Target: YopX protein domain-containing protein, from unclassified Caudoviricetes.

Target sequence: MNREIRFRAWCNDQKRMFTKVLLGNTSNPDSDDYTAHCIYRDNDWYHSDEHDSVEWLQFTNQTDINNKDIFDQDIVKLTFENAAWDEPVVYHEVVRFHKGMWMAGDKPLYRDEYAPYTVEVIGNIFESAELISDELASSGRFKLVDGE

Starting minibinder: SLNLDISASELLDELRENKTAAAVSYDENGDIDYVLAVALKEDGSILVYISDSDGDSEIKVFDTEDKLVDFLN

All structures and changes in binding were computed, not measured.

The first mutant carried Val24→Leu in binder strand 1, where valine grazed target Asn12, Ser53 and Glu55. It was predicted to be a poorer binder than the starting design, which remained the incumbent. No reliable pose emerged; perhaps the larger side chain fitted badly in this background.

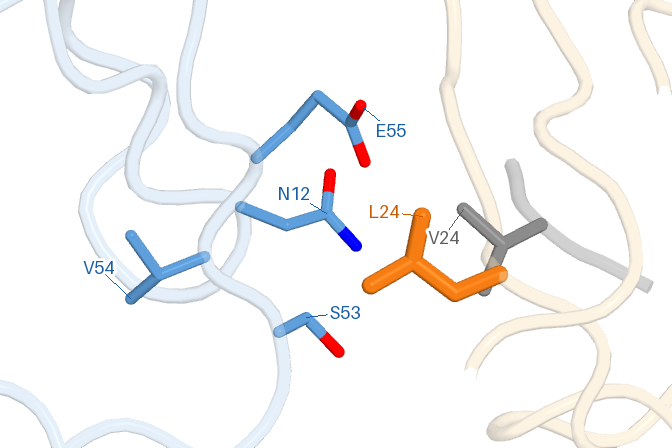
Val24→Leu, with the old side chain gray, the new one orange, and target Asn12, Ser53, Val54 and Glu55 blue. These views use one predicted model apiece and draw its polar contacts as dashes; some don't hold up in repeat predictions, and the text doesn't count them.

Lys60→Arg replaced a strand 4 lysine with no lasting target contact. Predicted binding was neither tighter nor looser, so the mutation was dropped. Arginine formed a salt bridge with target Asp146, apparently worth little, as exposed ion pairs often are.

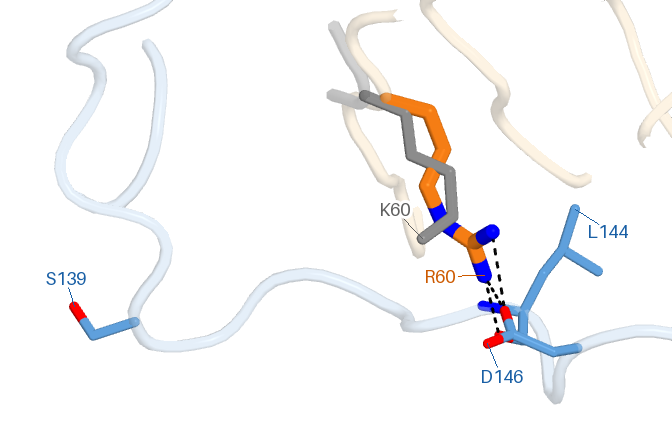
Lys60→Arg with target Ser139, Leu144 and Asp146.

Leu2→Ile + Lys19→Gly + Val35→Phe + Ile59→Thr changed two loop residues without steady contacts, a strand 2 valine against target Phe126, and a strand 4 isoleucine against target Ile132, Leu136 and Ala137. The modelled hold was looser than the incumbent's. The pose was uncertain, but crowding at binder position 35 or lost hydrophobic packing at 59 could have contributed.

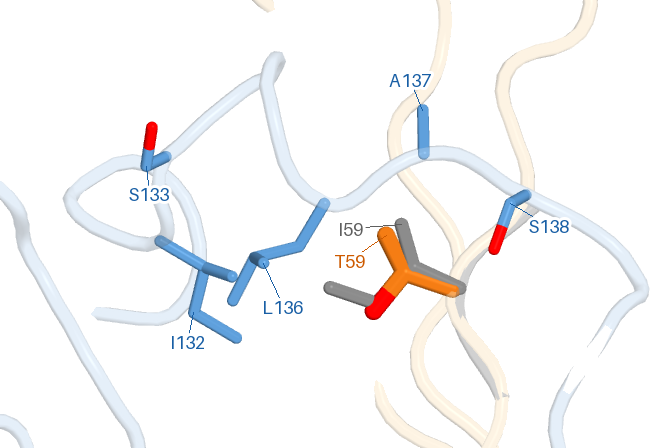
Ile59→Thr, overlaid on the incumbent's pose, with target Ile132, Leu136 and Ala137.

Val35→Glu + Asp56→Arg altered the valine on target Phe126 and a strand 4 aspartate that hydrogen-bonded to target His98 and lay against Phe142. Modelled with the target, this mutant seemed a weaker binder. It had no convincing placement. Either a charge against an aromatic ring or the charge reversal might have been responsible.

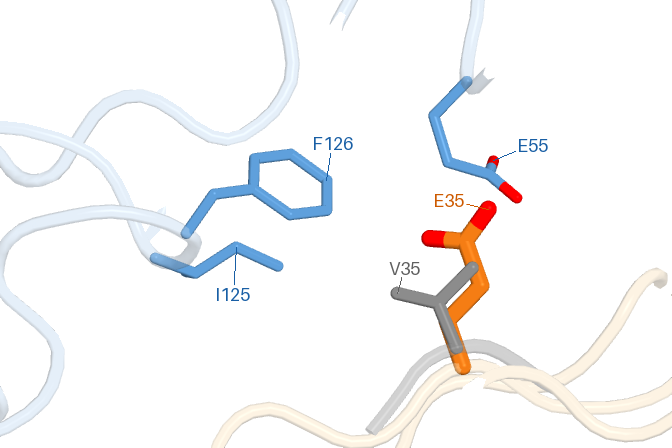
Val35→Glu, overlaid on the incumbent's pose, with target Glu55, Ile125 and Phe126.

Ile32→Met + Tyr49→Ala exchanged a loop isoleucine that brushed target Glu55 and a strand 3 tyrosine resting on target Val94, Ile125 and Ile132. Relative to the incumbent, the pair made a poorer predicted binder. The complex was unresolved. Removing the ring plausibly uncovered a hydrophobic patch, although the two effects were not separated.

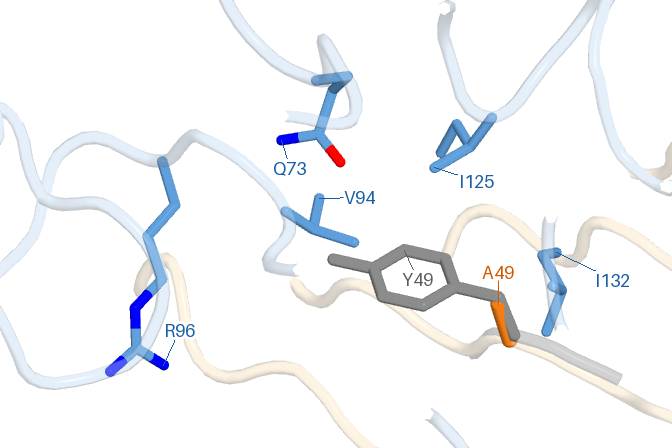
Tyr49→Ala with target Val94, Ile125 and Ile132.

Phe71→Met lay in binder helix 2, where phenylalanine had no consistent target partner. Computed binding was about level with the incumbent's, and the mutation was not kept. Methionine found no partner either. Binder Lys67 came to rest against target Asp146, without evident benefit.

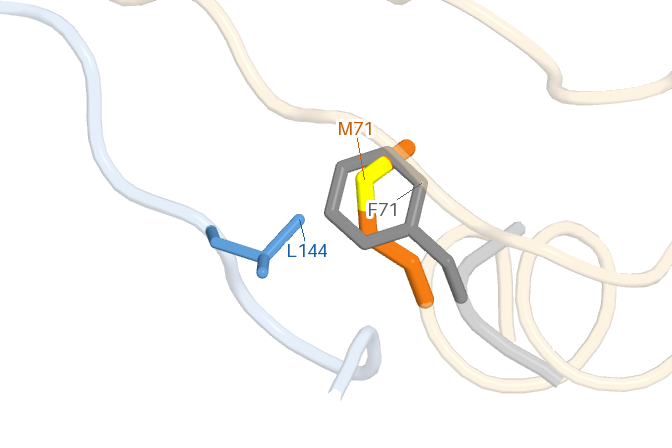
Phe71→Met with target Leu144.

Ile32→Val shortened the loop residue that skimmed target Glu55. It left the predicted hold looser. No dependable pose was found, and so faint an original contact did not explain the loss.

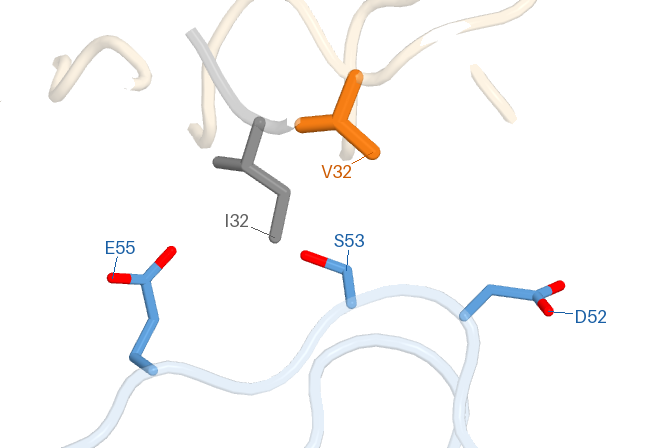
Ile32→Val with target Asp52, Ser53 and Glu55.

Tyr49→His + Asp56→Glu changed the ring covering target Val94, Ile125 and Ile132 and lengthened the acid bonded to target His98. In the model, this mutant appeared weaker than the incumbent. Its contacts could not be read reliably. The smaller, more polar histidine may have suited the hydrophobic patch less well, though it was not tested alone.

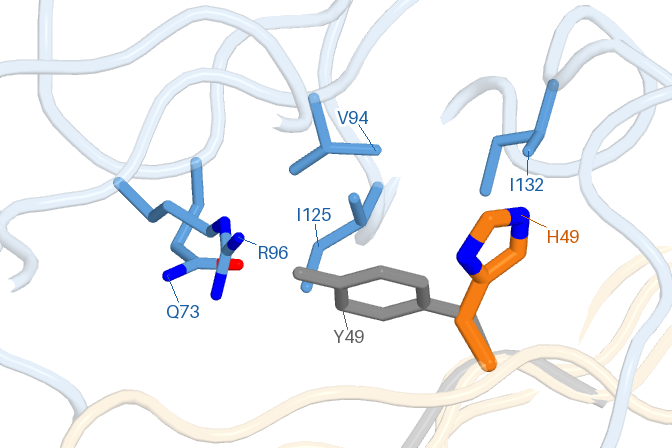
Tyr49→His, overlaid on the incumbent's pose, with target Val94, Ile125 and Ile132.

Gly55→Gln added a side chain in strand 4, where the glycine backbone hydrogen-bonded to target Arg96. The result was a poorer predicted binder, with no settled pose. Glycine allows close approaches and unusual backbone angles, and that bond may have needed one or both.

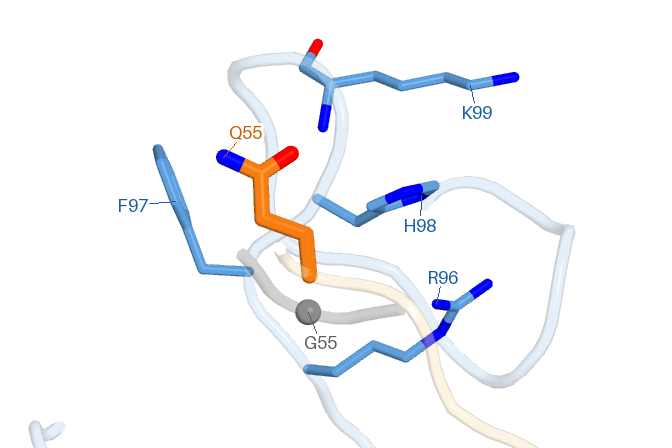
Gly55→Gln, overlaid on the incumbent's pose, with target Arg96, Phe97 and His98.

The next mutant combined Leu2→Val + Ile32→Val + Tyr34→Met + Leu47→Tyr. Binder Leu2 and Tyr34 had no steady partners, Ile32 grazed target Glu55, and Leu47 in strand 3 leaned on target Ile132. The set was predicted to bind more loosely, and its placement was unclear. Ile32→Val had already lost on its own, so the others could not be judged.

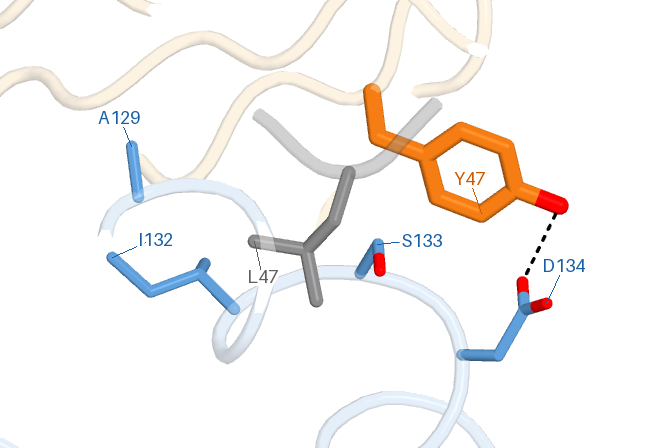
Leu47→Tyr with target Ala129, Ile132 and Asp134.

Val24→Glu + Gly55→Ala replaced the valine near target Asn12, Ser53 and Glu55 and the glycine bonded to target Arg96. The computed hold was looser than the incumbent's. Without a trustworthy pose, repulsion from target Glu55 and the loss of glycine's flexibility both remained possible causes.

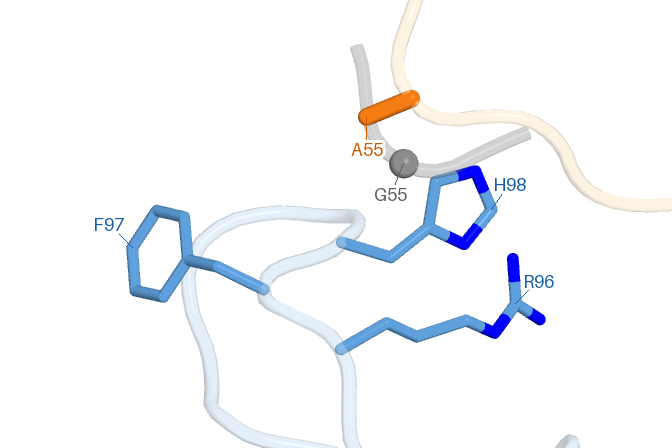
Gly55→Ala, overlaid on the incumbent's pose, with target Arg96, Phe97 and His98.

In Leu2→Arg + Val24→Tyr + Val35→Met + Lys60→Gly, only binder Val35 had packed firmly, against target Phe126; Val24 touched lightly, and the other two lacked stable contacts. Modelled in complex, the mutant seemed a weaker binder and adopted no clear pose. Bulkier residues at both valine sites, or glycine destabilizing a strand, might have accounted for it.

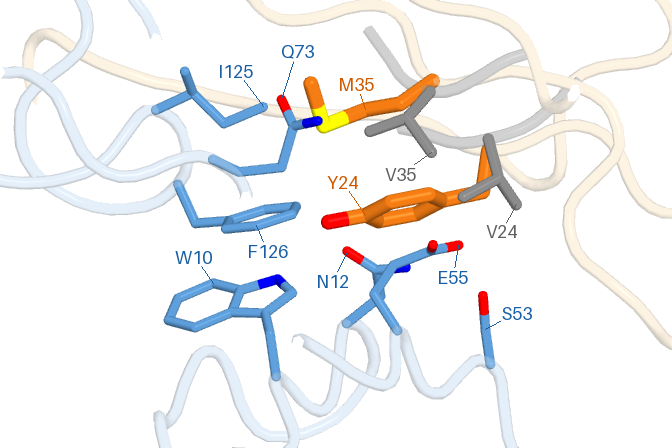
Val24→Tyr + Val35→Met, overlaid on the incumbent's pose, with target Asn12, Ser53, Glu55 and Phe126.

Asp56→Glu + Glu58→Phe changed two strand 4 acids lying against target Phe142, the first also bonded to target His98. The pair gave an equivalent predicted binder, and the incumbent stayed. Binder Glu56 packed against that histidine without the hydrogen bond, while Phe58 found no steady partner. Target Asp146 gained a salt bridge to binder Lys67 but also neared the like charge of binder Asp63. Gains and losses may have cancelled.

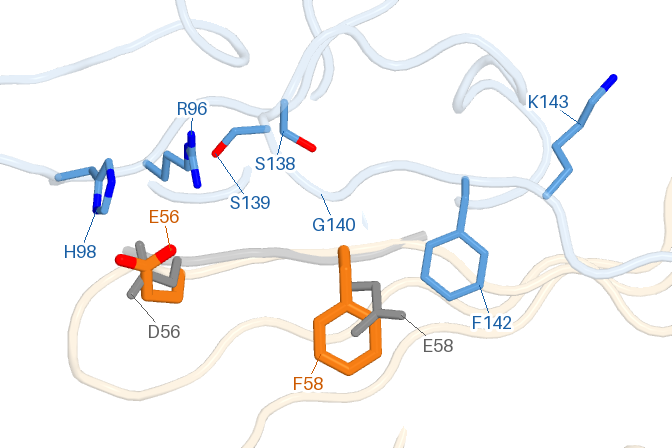
Asp56→Glu + Glu58→Phe with target Arg96, His98 and Phe142.

Thr20→Leu replaced a strand 1 threonine in glancing contact with target Phe126, Glu127, Ala129 and Glu130. It was expected to bind more loosely than the incumbent. No reliable complex emerged. Leucine lacks threonine's strand-favoring branch at the β-carbon, which may have mattered.

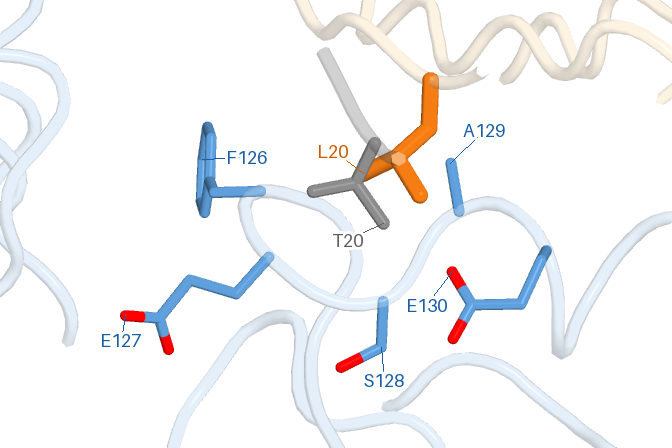
Thr20→Leu with target Phe126, Glu127, Ala129 and Glu130.

Tyr26→Phe + Ile32→Lys altered a strand 1 tyrosine that brushed target Ser53 and the loop isoleucine beside target Glu55. The predicted hold was far tighter, and this mutant became the incumbent. Binder Lys32 formed a salt bridge with target Glu55 and a hydrogen bond to the backbone of target Val54, whereas binder Phe26 made no persistent contact. A long, positive side chain probably suited this acidic stretch, although neither mutation was tested alone.

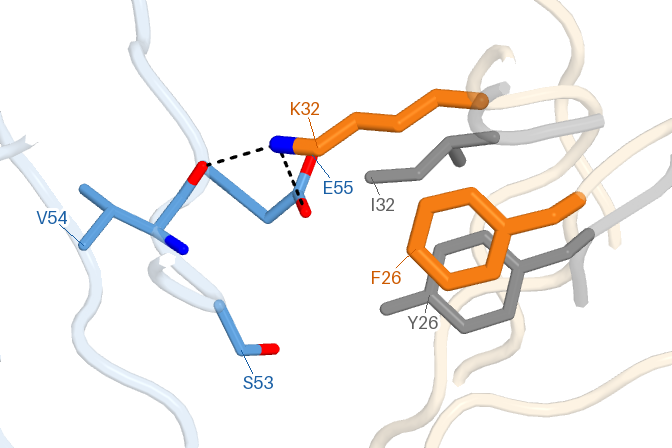
Tyr26→Phe + Ile32→Lys with target Ser53, Val54 and Glu55.

Val38→Arg, made on the new incumbent, changed a strand 2 valine that scarcely reached target Ala129. It produced a far poorer predicted binder with no credible pose. The slight contact did not explain so large a loss; a bulky charge may have disturbed the binder's own packing.

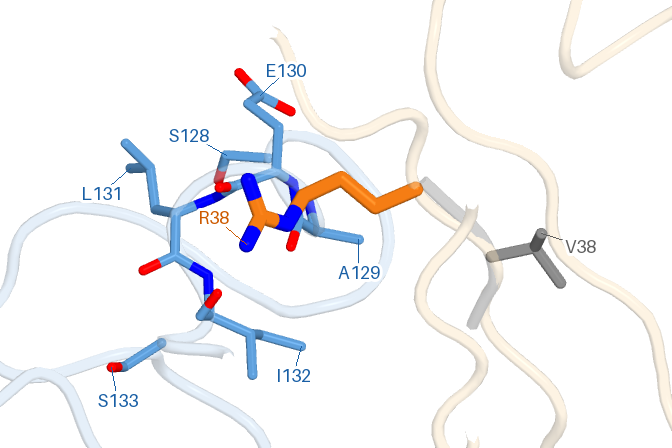
Val38→Arg, overlaid on the incumbent's pose, with target Ala129, Glu130 and Ile132.

Ala22→Ser added a hydroxyl in strand 1, where alanine sat against target Phe126. Modelled with the target, the mutant seemed a stronger binder, and it took over as incumbent. The serine backbone hydrogen-bonded to target Lys15. A small polar residue may have let the strand settle toward this polar neighbor.

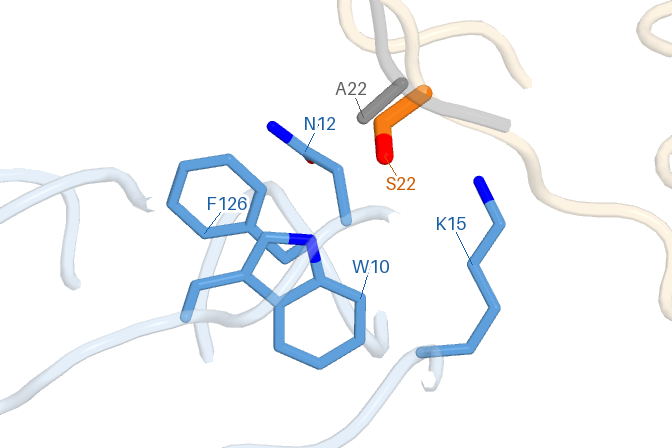
Ala22→Ser with target Trp10, Asn12, Lys15 and Phe126.

Thr20→Ile + Val24→Leu + Lys60→Arg + Val61→Ile spanned two strands. In strand 1, threonine had skimmed target Phe126 through Glu130, and valine had grazed target Asn12 and Glu55. In strand 4, lysine had no regular partner, and valine lay against target Lys143. The set made a better predicted binder and became the incumbent.

Binder Ile20 now packed against target Glu127 and Ala129, and binder Leu24 against target Asn12, Ser53 and Val54. Binder Arg60 rested on target Leu144, to which binder Ile61 made a backbone-to-backbone hydrogen bond while still touching target Lys143. Binder Asp5 and Ser22 gained hydrogen bonds to target Asn12, and the aspartate also met target Ser53. No single mutation could take the credit. Alone in the starting design, Val24→Leu had lost and Lys60→Arg had been neutral, so they were either helped by the new context or carried by their companions.

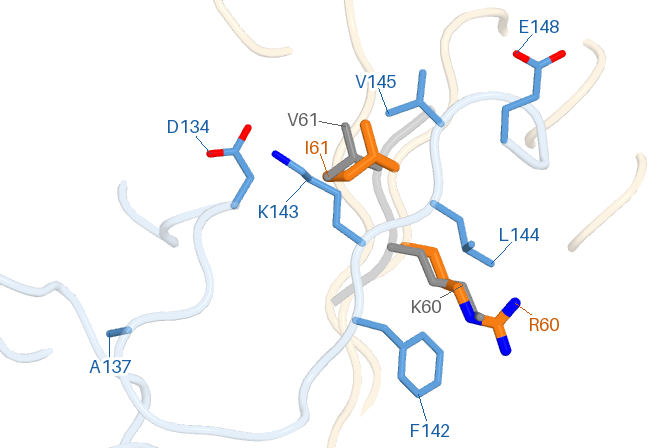
Lys60→Arg + Val61→Ile with target Phe142, Lys143, Leu144 and Val145.

That mutant was the best overall and was predicted to bind far better than the start. It carried Thr20→Ile + Ala22→Ser + Val24→Leu + Tyr26→Phe + Ile32→Lys + Lys60→Arg + Val61→Ile.

Final sequence: SLNLDISASELLDELRENKIASALSFDENGDKDYVLAVALKEDGSILVYISDSDGDSEIRIFDTEDKLVDFLN

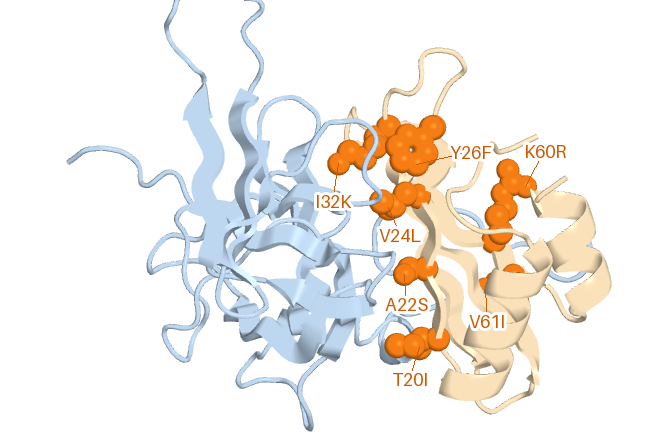
The final complex, with the target pale blue, the binder pale orange, and side chains that differ from the start as orange spheres.

The predictions favored keeping a largely hydrophobic strand face: binder Val35 on target Phe126, alanines 37 and 39 on target Ile125 and Ala129, Leu47 on target Ile132, and the large Tyr49 ring across target Val94, Ile125 and Ile132. They also favored glycine at binder position 55, its backbone bonded to target Arg96.

Around that face, they favored matched polar partners. The largest predicted gain came with lysine at binder position 32, facing target Glu55 and introduced alongside binder Phe26. Serine at 22 helped by itself and ultimately hydrogen-bonded to target Asn12 and Lys15. Binder Ile20, Leu24, Arg60 and Ile61 were favored as a group that extended packing over the target's loops.

The predictions argued against binder Arg38 and Gln55 and, in the starting background, against Leu20, Leu24 or Val32 alone. Shrinking binder Tyr49, or putting bulk or charge at position 35, also looked unfavorable, though only combined mutants tested these. New contacts with target Asp146 brought no predicted gain in the mutants that first made them.